Designing a nanobody against a transcriptional repressor

How does a binder cover exposed aromatic rings while also satisfying the charges and backbone groups beside them? This site on a transcriptional repressor poses that problem, with a loop tryptophan and tyrosines lying among acidic and basic residues. Every structure and binding verdict here comes from computation, not experiment.

Target sequence: MTIDELLKQHNLRLTKPRQQVFDVLRQSAVPLTISDIAKKCKNVDRASVYRTLVTFDQLHIVSAVAIGWKSYYELAEPFIPHHHHLYCIHCQNAEPIQTPELEQLVGYLSRKHQFAVVKHHFELEGICKNCQQTKQYKK

Starting nanobody: QVQLQESGGGLVQPGGSLRLSCAASGSIFEFLYMGWYRQAPGKQRELVAAISNLGRTKYADSVKGRFTISRDNAKNTVYLQMNSLKPEDTAVYYCTAADQVDDKRYWGQGTQVTVSS

In silico complex, binder last:
Amino acid sequence: MTIDELLKQHNLRLTKPRQQVFDVLRQSAVPLTISDIAKKCKNVDRASVYRTLVTFDQLHIVSAVAIGWKSYYELAEPFIPHHHHLYCIHCQNAEPIQTPELEQLVGYLSRKHQFAVVKHHFELEGICKNCQQTKQYKK
Amino acid sequence: QVQLQESGGGLVQPGGSLRLSCAASGSIFEFLYMGWYRQAPGKQRELVAAISNLGRTKYADSVKGRFTISRDNAKNTVYLQMNSLKPEDTAVYYCTAADQVDDKRYWGQGTQVTVSS
Repeated sequence: MTIDELLKQHNLRLTKPRQQVFDVLRQSAVPLTISDIAKKCKNVDRASVYRTLVTFDQLHIVSAVAIGWKSYYELAEPFIPHHHHLYCIHCQNAEPIQTPELEQLVGYLSRKHQFAVVKHHFELEGICKNCQQTKQYKK
Repeated sequence: QVQLQESGGGLVQPGGSLRLSCAASGSIFEFLYMGWYRQAPGKQRELVAAISNLGRTKYADSVKGRFTISRDNAKNTVYLQMNSLKPEDTAVYYCTAADQVDDKRYWGQGTQVTVSS
């Protein structure tokens, strides 16, 4: 399903702000703040970026993660694969990861408890590979 | 230009409750990542609770389970419900907002909370 088809299902158009915000998020390897997104858009003010992100969040086109005092946004399924994040408490970078073992565990628990899982949350906070190189985290 | 006005502070006995309010003006409230800090005499200002523009909450360990932050976007107001208050909760409580659009942080004037017999 394309973004245009999804918006049309909700009686919405793919306006210039919506197209640009979507494209910026699609091209980014990391979650972005409103300010980050606005800097990459042309002739779209920050308030329009925010209103677009609110609409996209309501329609589940994007997901948001709060890190420090900022909300970070990225595309949601199906526009990007299901994934989770590693948060480095030293440099505060949010790295996406694929977690097939976690998804297997979720599936197991769903079957074991006859519980239809709709959504799960999983975040890891720790020290990233690069920050470990500058510090001795060995015992 | 965000302006924050706290209210609801005062004197309360140990075990009592207070609800702090912080009304925001000068921006679209939905742009604001809101929170409360507190500062006791002779101590550093510390985070108490925060609530993102999307409603996600965070609490200091010392208040978890006793304090609840919430927001009412229709009233442009954030609340801090403080239950089971202890003398160590005595401090000036400051409302703060991080505007997600202009990347600026704003502070209220503070409101005194005193927990004493």

Numbering is sequential along each chain, and residues belong to the binder unless marked as the target's. Initially, Y33, Y37, L47, A50, T96, A98 and R105 surround target W69, while E30 and F31 meet target Y50.

Do F to Y at position 31, Y to I at position 33 and V to I at position 101 make a better or a worse binder?

Result: A worse one, by prediction. In the starting CDR1 loop, F31 covers target A47 and Y50, and Y33 meets target A66, W69 and K70; V101 in CDR3 holds target R46. The mutant cannot be placed reliably, so the cause is unclear.

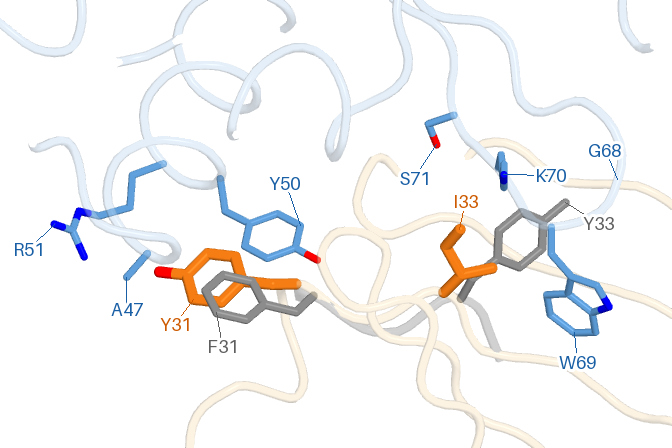
Y to I at position 33 and F to Y at position 31 near target Y50 and W69, with old side chains gray, new ones orange and target residues blue. Only one of the repeated predictions is pictured each time, with dashes for its possible hydrogen bonds; the text counts only contacts that most of the models share.

Are V to S at position 101 and D to F at position 103 favourable for binding?

Result: No, they are predicted to be very unfavourable. These CDR3 substitutions remove a hydrophobic side chain from target R46 and a hydrogen-bond partner from target S35. No dependable binding arrangement emerges.

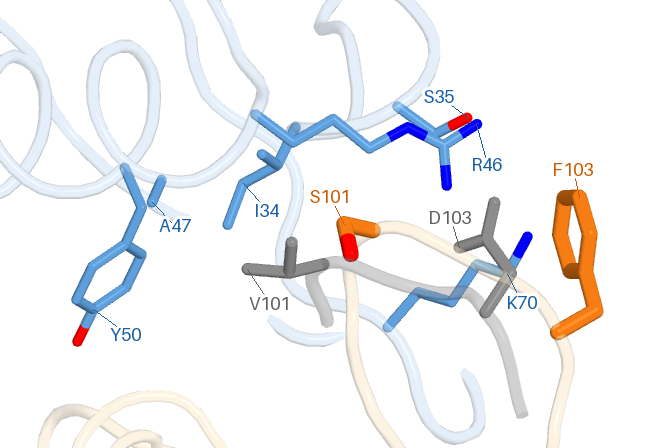
V to S at position 101 and D to F at position 103, overlaid on the earlier pose near target S35 and R46.

Would you expect Y to M at position 33 and D to N at position 102 to destabilise the complex?

Result: No, it is likely stabilised, and this mutant becomes the working design. M33 meets target A66, W69 and K70 as tyrosine does, and position 102 in CDR3 only grazes target R46 either way. Flexible methionine may fit more comfortably, but the contacts do not explain the gain.

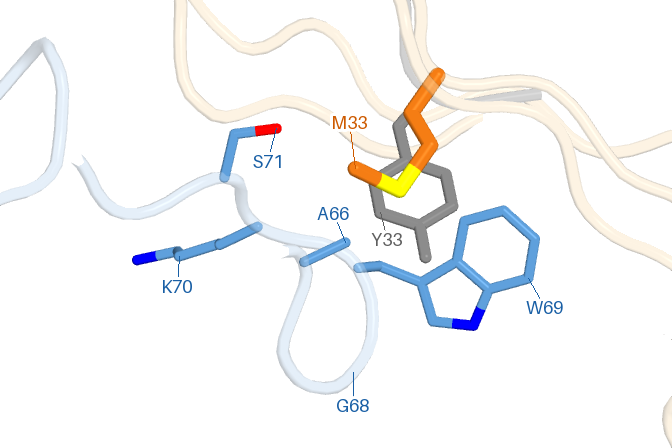
Y to M at position 33 beside target A66, W69 and K70.

Is the binder better or worse with L to Y at position 54, R to Y at position 56 and V to L at position 101?

Result: Worse, as modelled. In CDR2, Y54 gains hydrogen bonds to the backbone of target V65 and A66, while position 56 loses its salt bridge to target D57. L101 keeps target R46 but loses target Y50, and D103 releases target S35 and R46. The CDR3 losses may outweigh the new bonds.

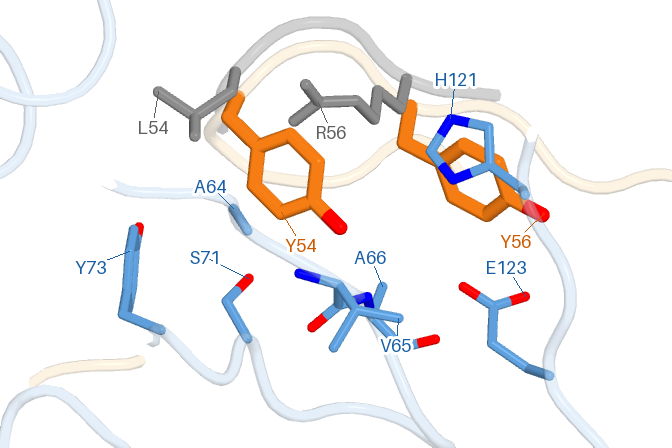
L to Y at position 54 and R to Y at position 56 near target A64, V65 and A66.

Do L to M at position 54 and Q to L at position 100 favour binding?

Result: No, predicted binding falls sharply. M54 keeps contact with target D57 and adds target V54. In CDR3, however, leucine cannot reproduce the hydrogen bonds from Q100 to the backbone of target W69 and S71, a plausible cause.

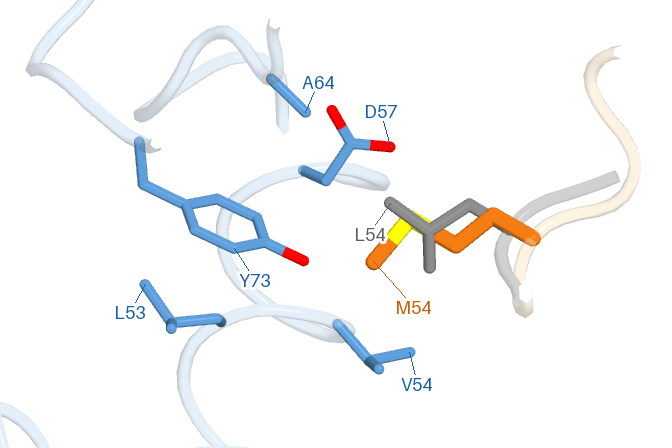
L to M at position 54 beside target V54 and D57.

Would F to L at position 31, R to L at position 56 and R to N at position 105 destabilise the complex?

Result: Yes, it is likely much less stable. The original residues engage target Y50, D57 and W69 respectively. With the mutant's placement uncertain, blame cannot be divided.

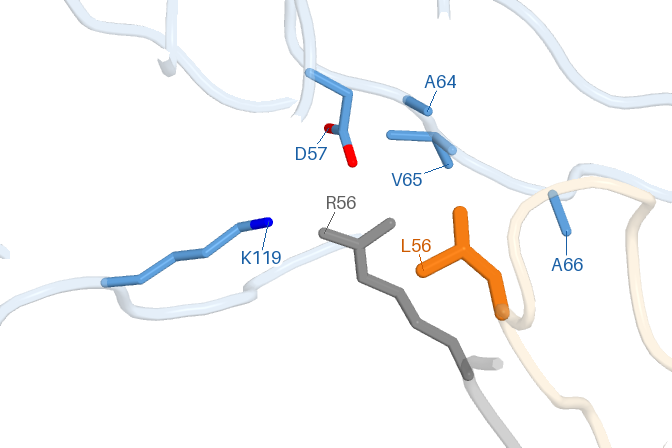
R to L at position 56 near target D57 and K119.

Does Q to N at position 100 give a better or a worse binder?

Result: A far worse predicted binder, with no trustworthy pose. Asparagine keeps the amide but is one carbon shorter, which suggests that reaching the backbone of target W69 and S71 takes glutamine's full length.

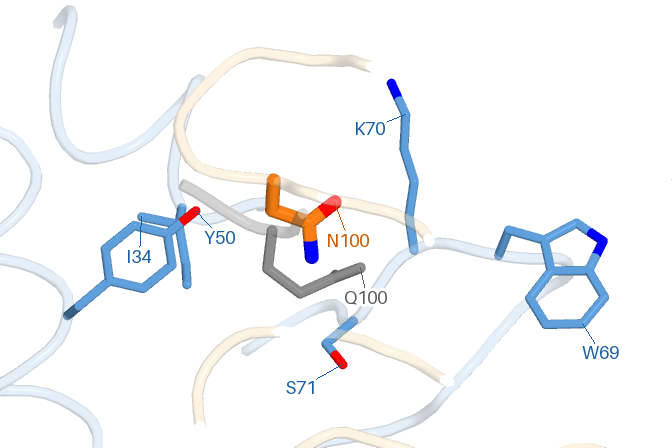
Q to N at position 100 beside target W69, K70 and S71.

Is D to F at position 103 favourable on its own?

Result: No, it is computed to be strongly unfavourable. In the working design, D103 hydrogen-bonds to target S35 and pairs with target R46. A bulky nonpolar ring can do neither, which may be why the mutant finds no convincing fit.

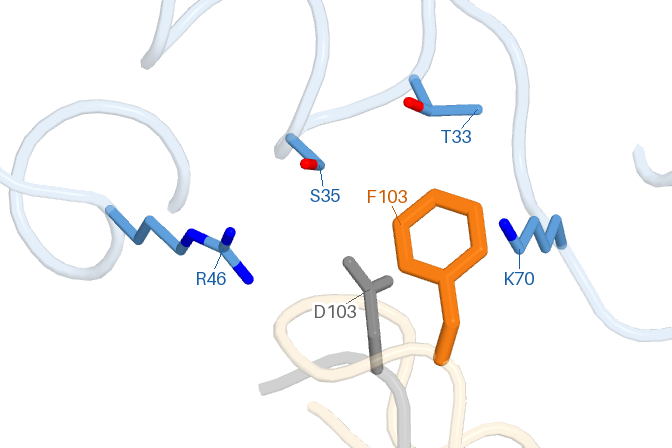
D to F at position 103, overlaid on the earlier pose near target S35 and R46.

Would you expect V to K at position 101 to weaken the complex?

Result: Yes, severe weakening is predicted. Valine rests against target R46 and Y50 while its backbone bonds to that arginine. The mutant's geometry is unresolved, but a long, positive lysine could crowd or repel the arginine.

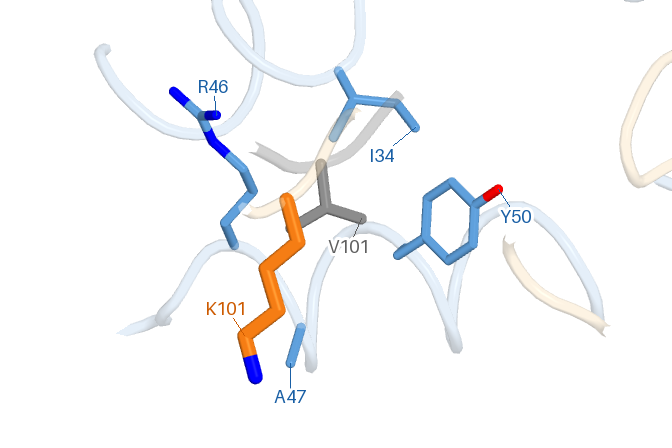
V to K at position 101 near target R46 and Y50.

Do F to M at position 31 and V to D at position 101 improve or worsen the binder?

Result: They worsen it greatly in the model, leaving no reliable pose. Both original residues lie against target Y50. An acid near target R46 looks attractive, but apparently does not compensate for changing this hydrophobic pair.

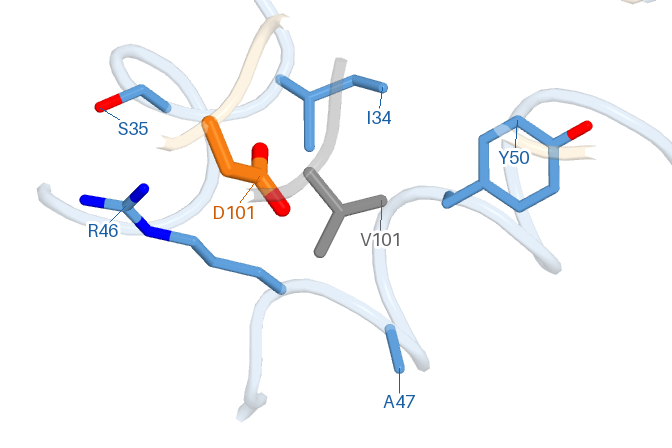
V to D at position 101, overlaid on the earlier pose near target R46 and Y50.

Are E to K at position 30 and R to N at position 105 favourable?

Result: No, the prediction is very unfavourable. E30 in CDR1 bonds to target Y50 through its backbone, which lysine could also do. Shortening R105 in CDR3 may uncover target W69, though the mutant is too uncertainly placed to tell.

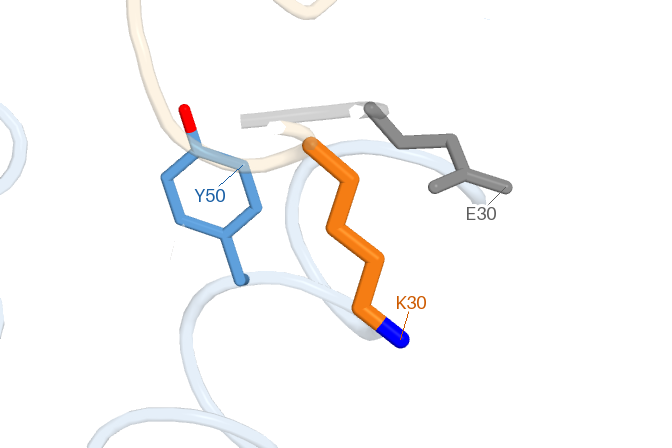
E to K at position 30 beside target Y50.

Would L to F at position 54 and R to Y at position 105 destabilise the complex?

Result: Yes, a large loss of stability is expected. Position 54 moves from target D57 to target A64 and Y73, R56 loses its salt bridge, and Y105 still meets target W69. These shifts do not clearly explain so large a drop.

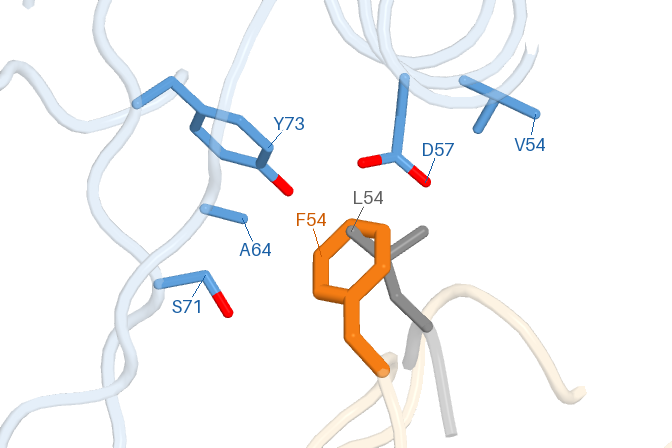
L to F at position 54 near target D57, A64 and Y73.

Do F to I at position 31 and R to K at position 105 make a better or a worse binder?

Result: Far worse, by prediction, and without a settled pose. Hydrophobicity and charge are preserved, but the flat groups of the residues facing target Y50 and W69 are gone, so shape may matter.

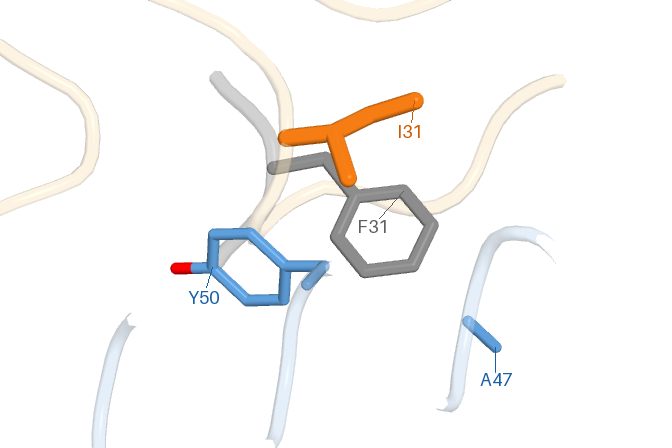
F to I at position 31 beside target A47 and Y50.

Is F to Y at position 31 favourable by itself?

Result: Yes, it is predicted to be favourable and joins the working design. Y31 keeps a ring against target Y50, although contact with target A47 lapses, and no new bond explains the benefit. The first mutant also contains this substitution, so a losing combination can hide a useful change.

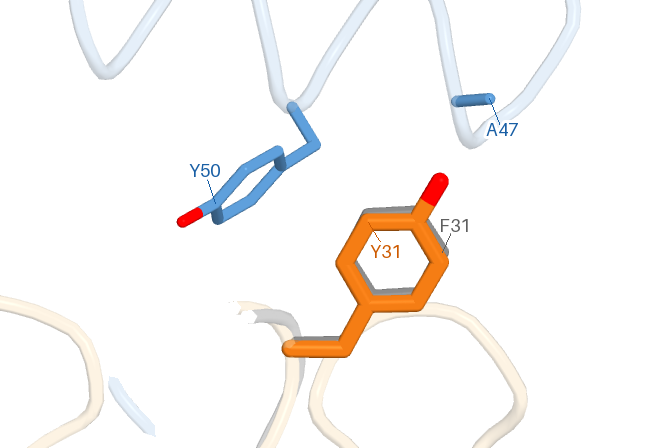
F to Y at position 31 beside target A47 and Y50.

Would you expect R to H at position 56 to destabilise the complex?

Result: No, stability likely stays about the same, and the working design keeps R56. Histidine gives up the salt bridge to target D57 and the hydrogen bond to the backbone of target A64, suggesting that these add little net benefit.

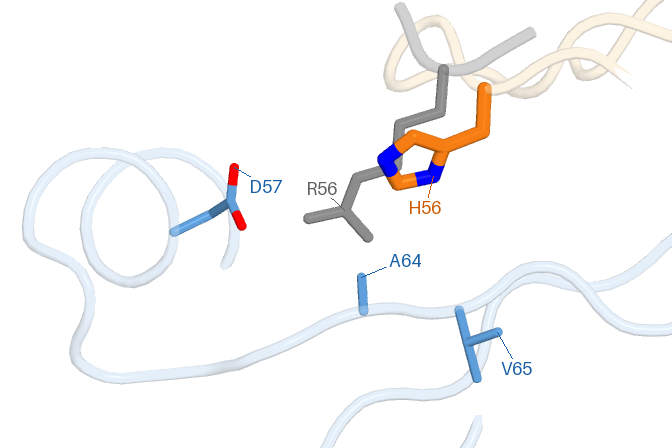
R to H at position 56 near target D57 and A64.

Is the binder better or worse with Y to D at position 31, L to N at position 54 and R to Y at position 56?

Result: Much worse, as computed. D31 still touches target Y50, N54 trades packing for a hydrogen bond to target D57, and Y56 finds no lasting partner. Framework residue L47 also leaves target W69. Poorer coverage of the target's rings may be responsible.

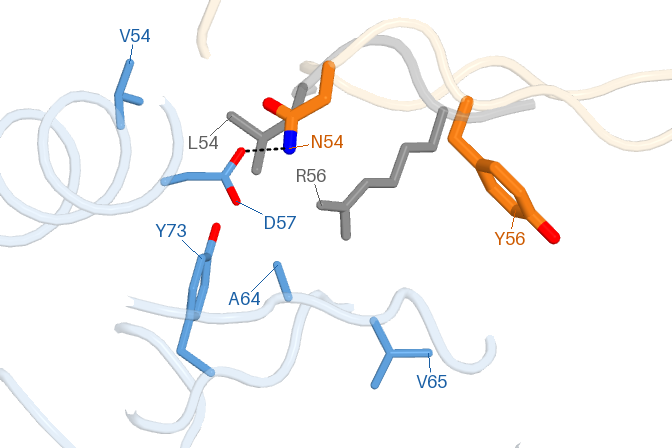
R to Y at position 56 and L to N at position 54 near target D57 and Y73.

Do A to T at position 50, S to T at position 52 and N to D at position 53 favour binding?

Result: Yes, predicted binding improves, and all three CDR2 substitutions are kept. T50 stays against target W69, and T52 now brushes target A66. Position 53 exchanges hydrogen bonds with target S71 and Y73 for bonding and packing with target Y50, while K58 gains a bond to the backbone of target A66. Any of these could contribute.

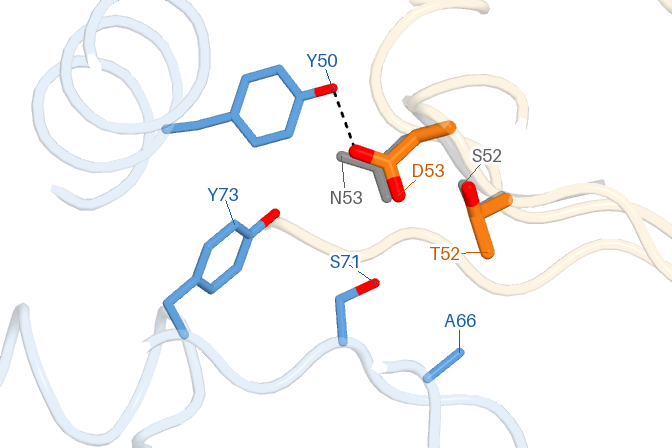
N to D at position 53 and S to T at position 52 near target Y50, A66 and S71.

This working design is the best overall, predicted to bind far better than the start, with moderate confidence in its interface. It carries Y31, M33, T50, T52, D53 and N102.

Final sequence: QVQLQESGGGLVQPGGSLRLSCAASGSIFEYLMMGWYRQAPGKQRELVATITDLGRTKYADSVKGRFTISRDNAKNTVYLQMNSLKPEDTAVYYCTAADQVNDKRYWGQGTQVTVSS

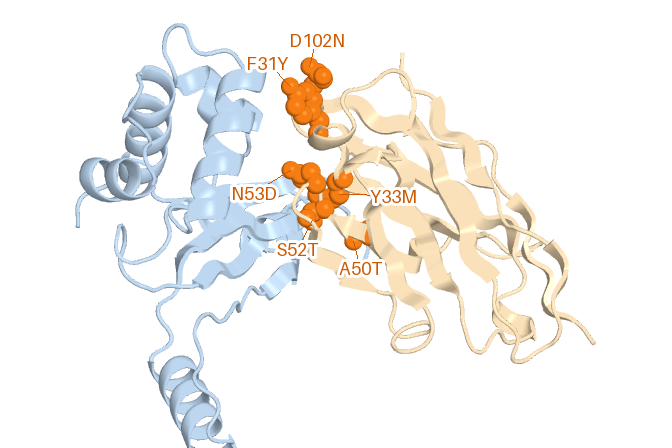
The final complex, with the target pale blue, the binder pale orange and side chains that differ from the start as orange spheres.

What does this target want from a binder? The predictions favour enclosing target W69 with M33, Y37, L47, T50, T96, A98 and R105, and meeting target Y50 with a ring at position 31, preferably tyrosine. D53 also engages that target tyrosine, though its benefit is seen only together with T50 and T52.

In CDR3, they favour glutamine at position 100 to reach the target backbone, compact valine at 101, and aspartate at 103 facing target R46. Position 56 tolerates histidine. The clearest things to avoid are a shorter amide at 100, lysine at 101 and phenylalanine at 103. Replacing L54 or R105, or removing the ring at 31, also fares poorly in the predictions, but that evidence comes only from combined substitutions.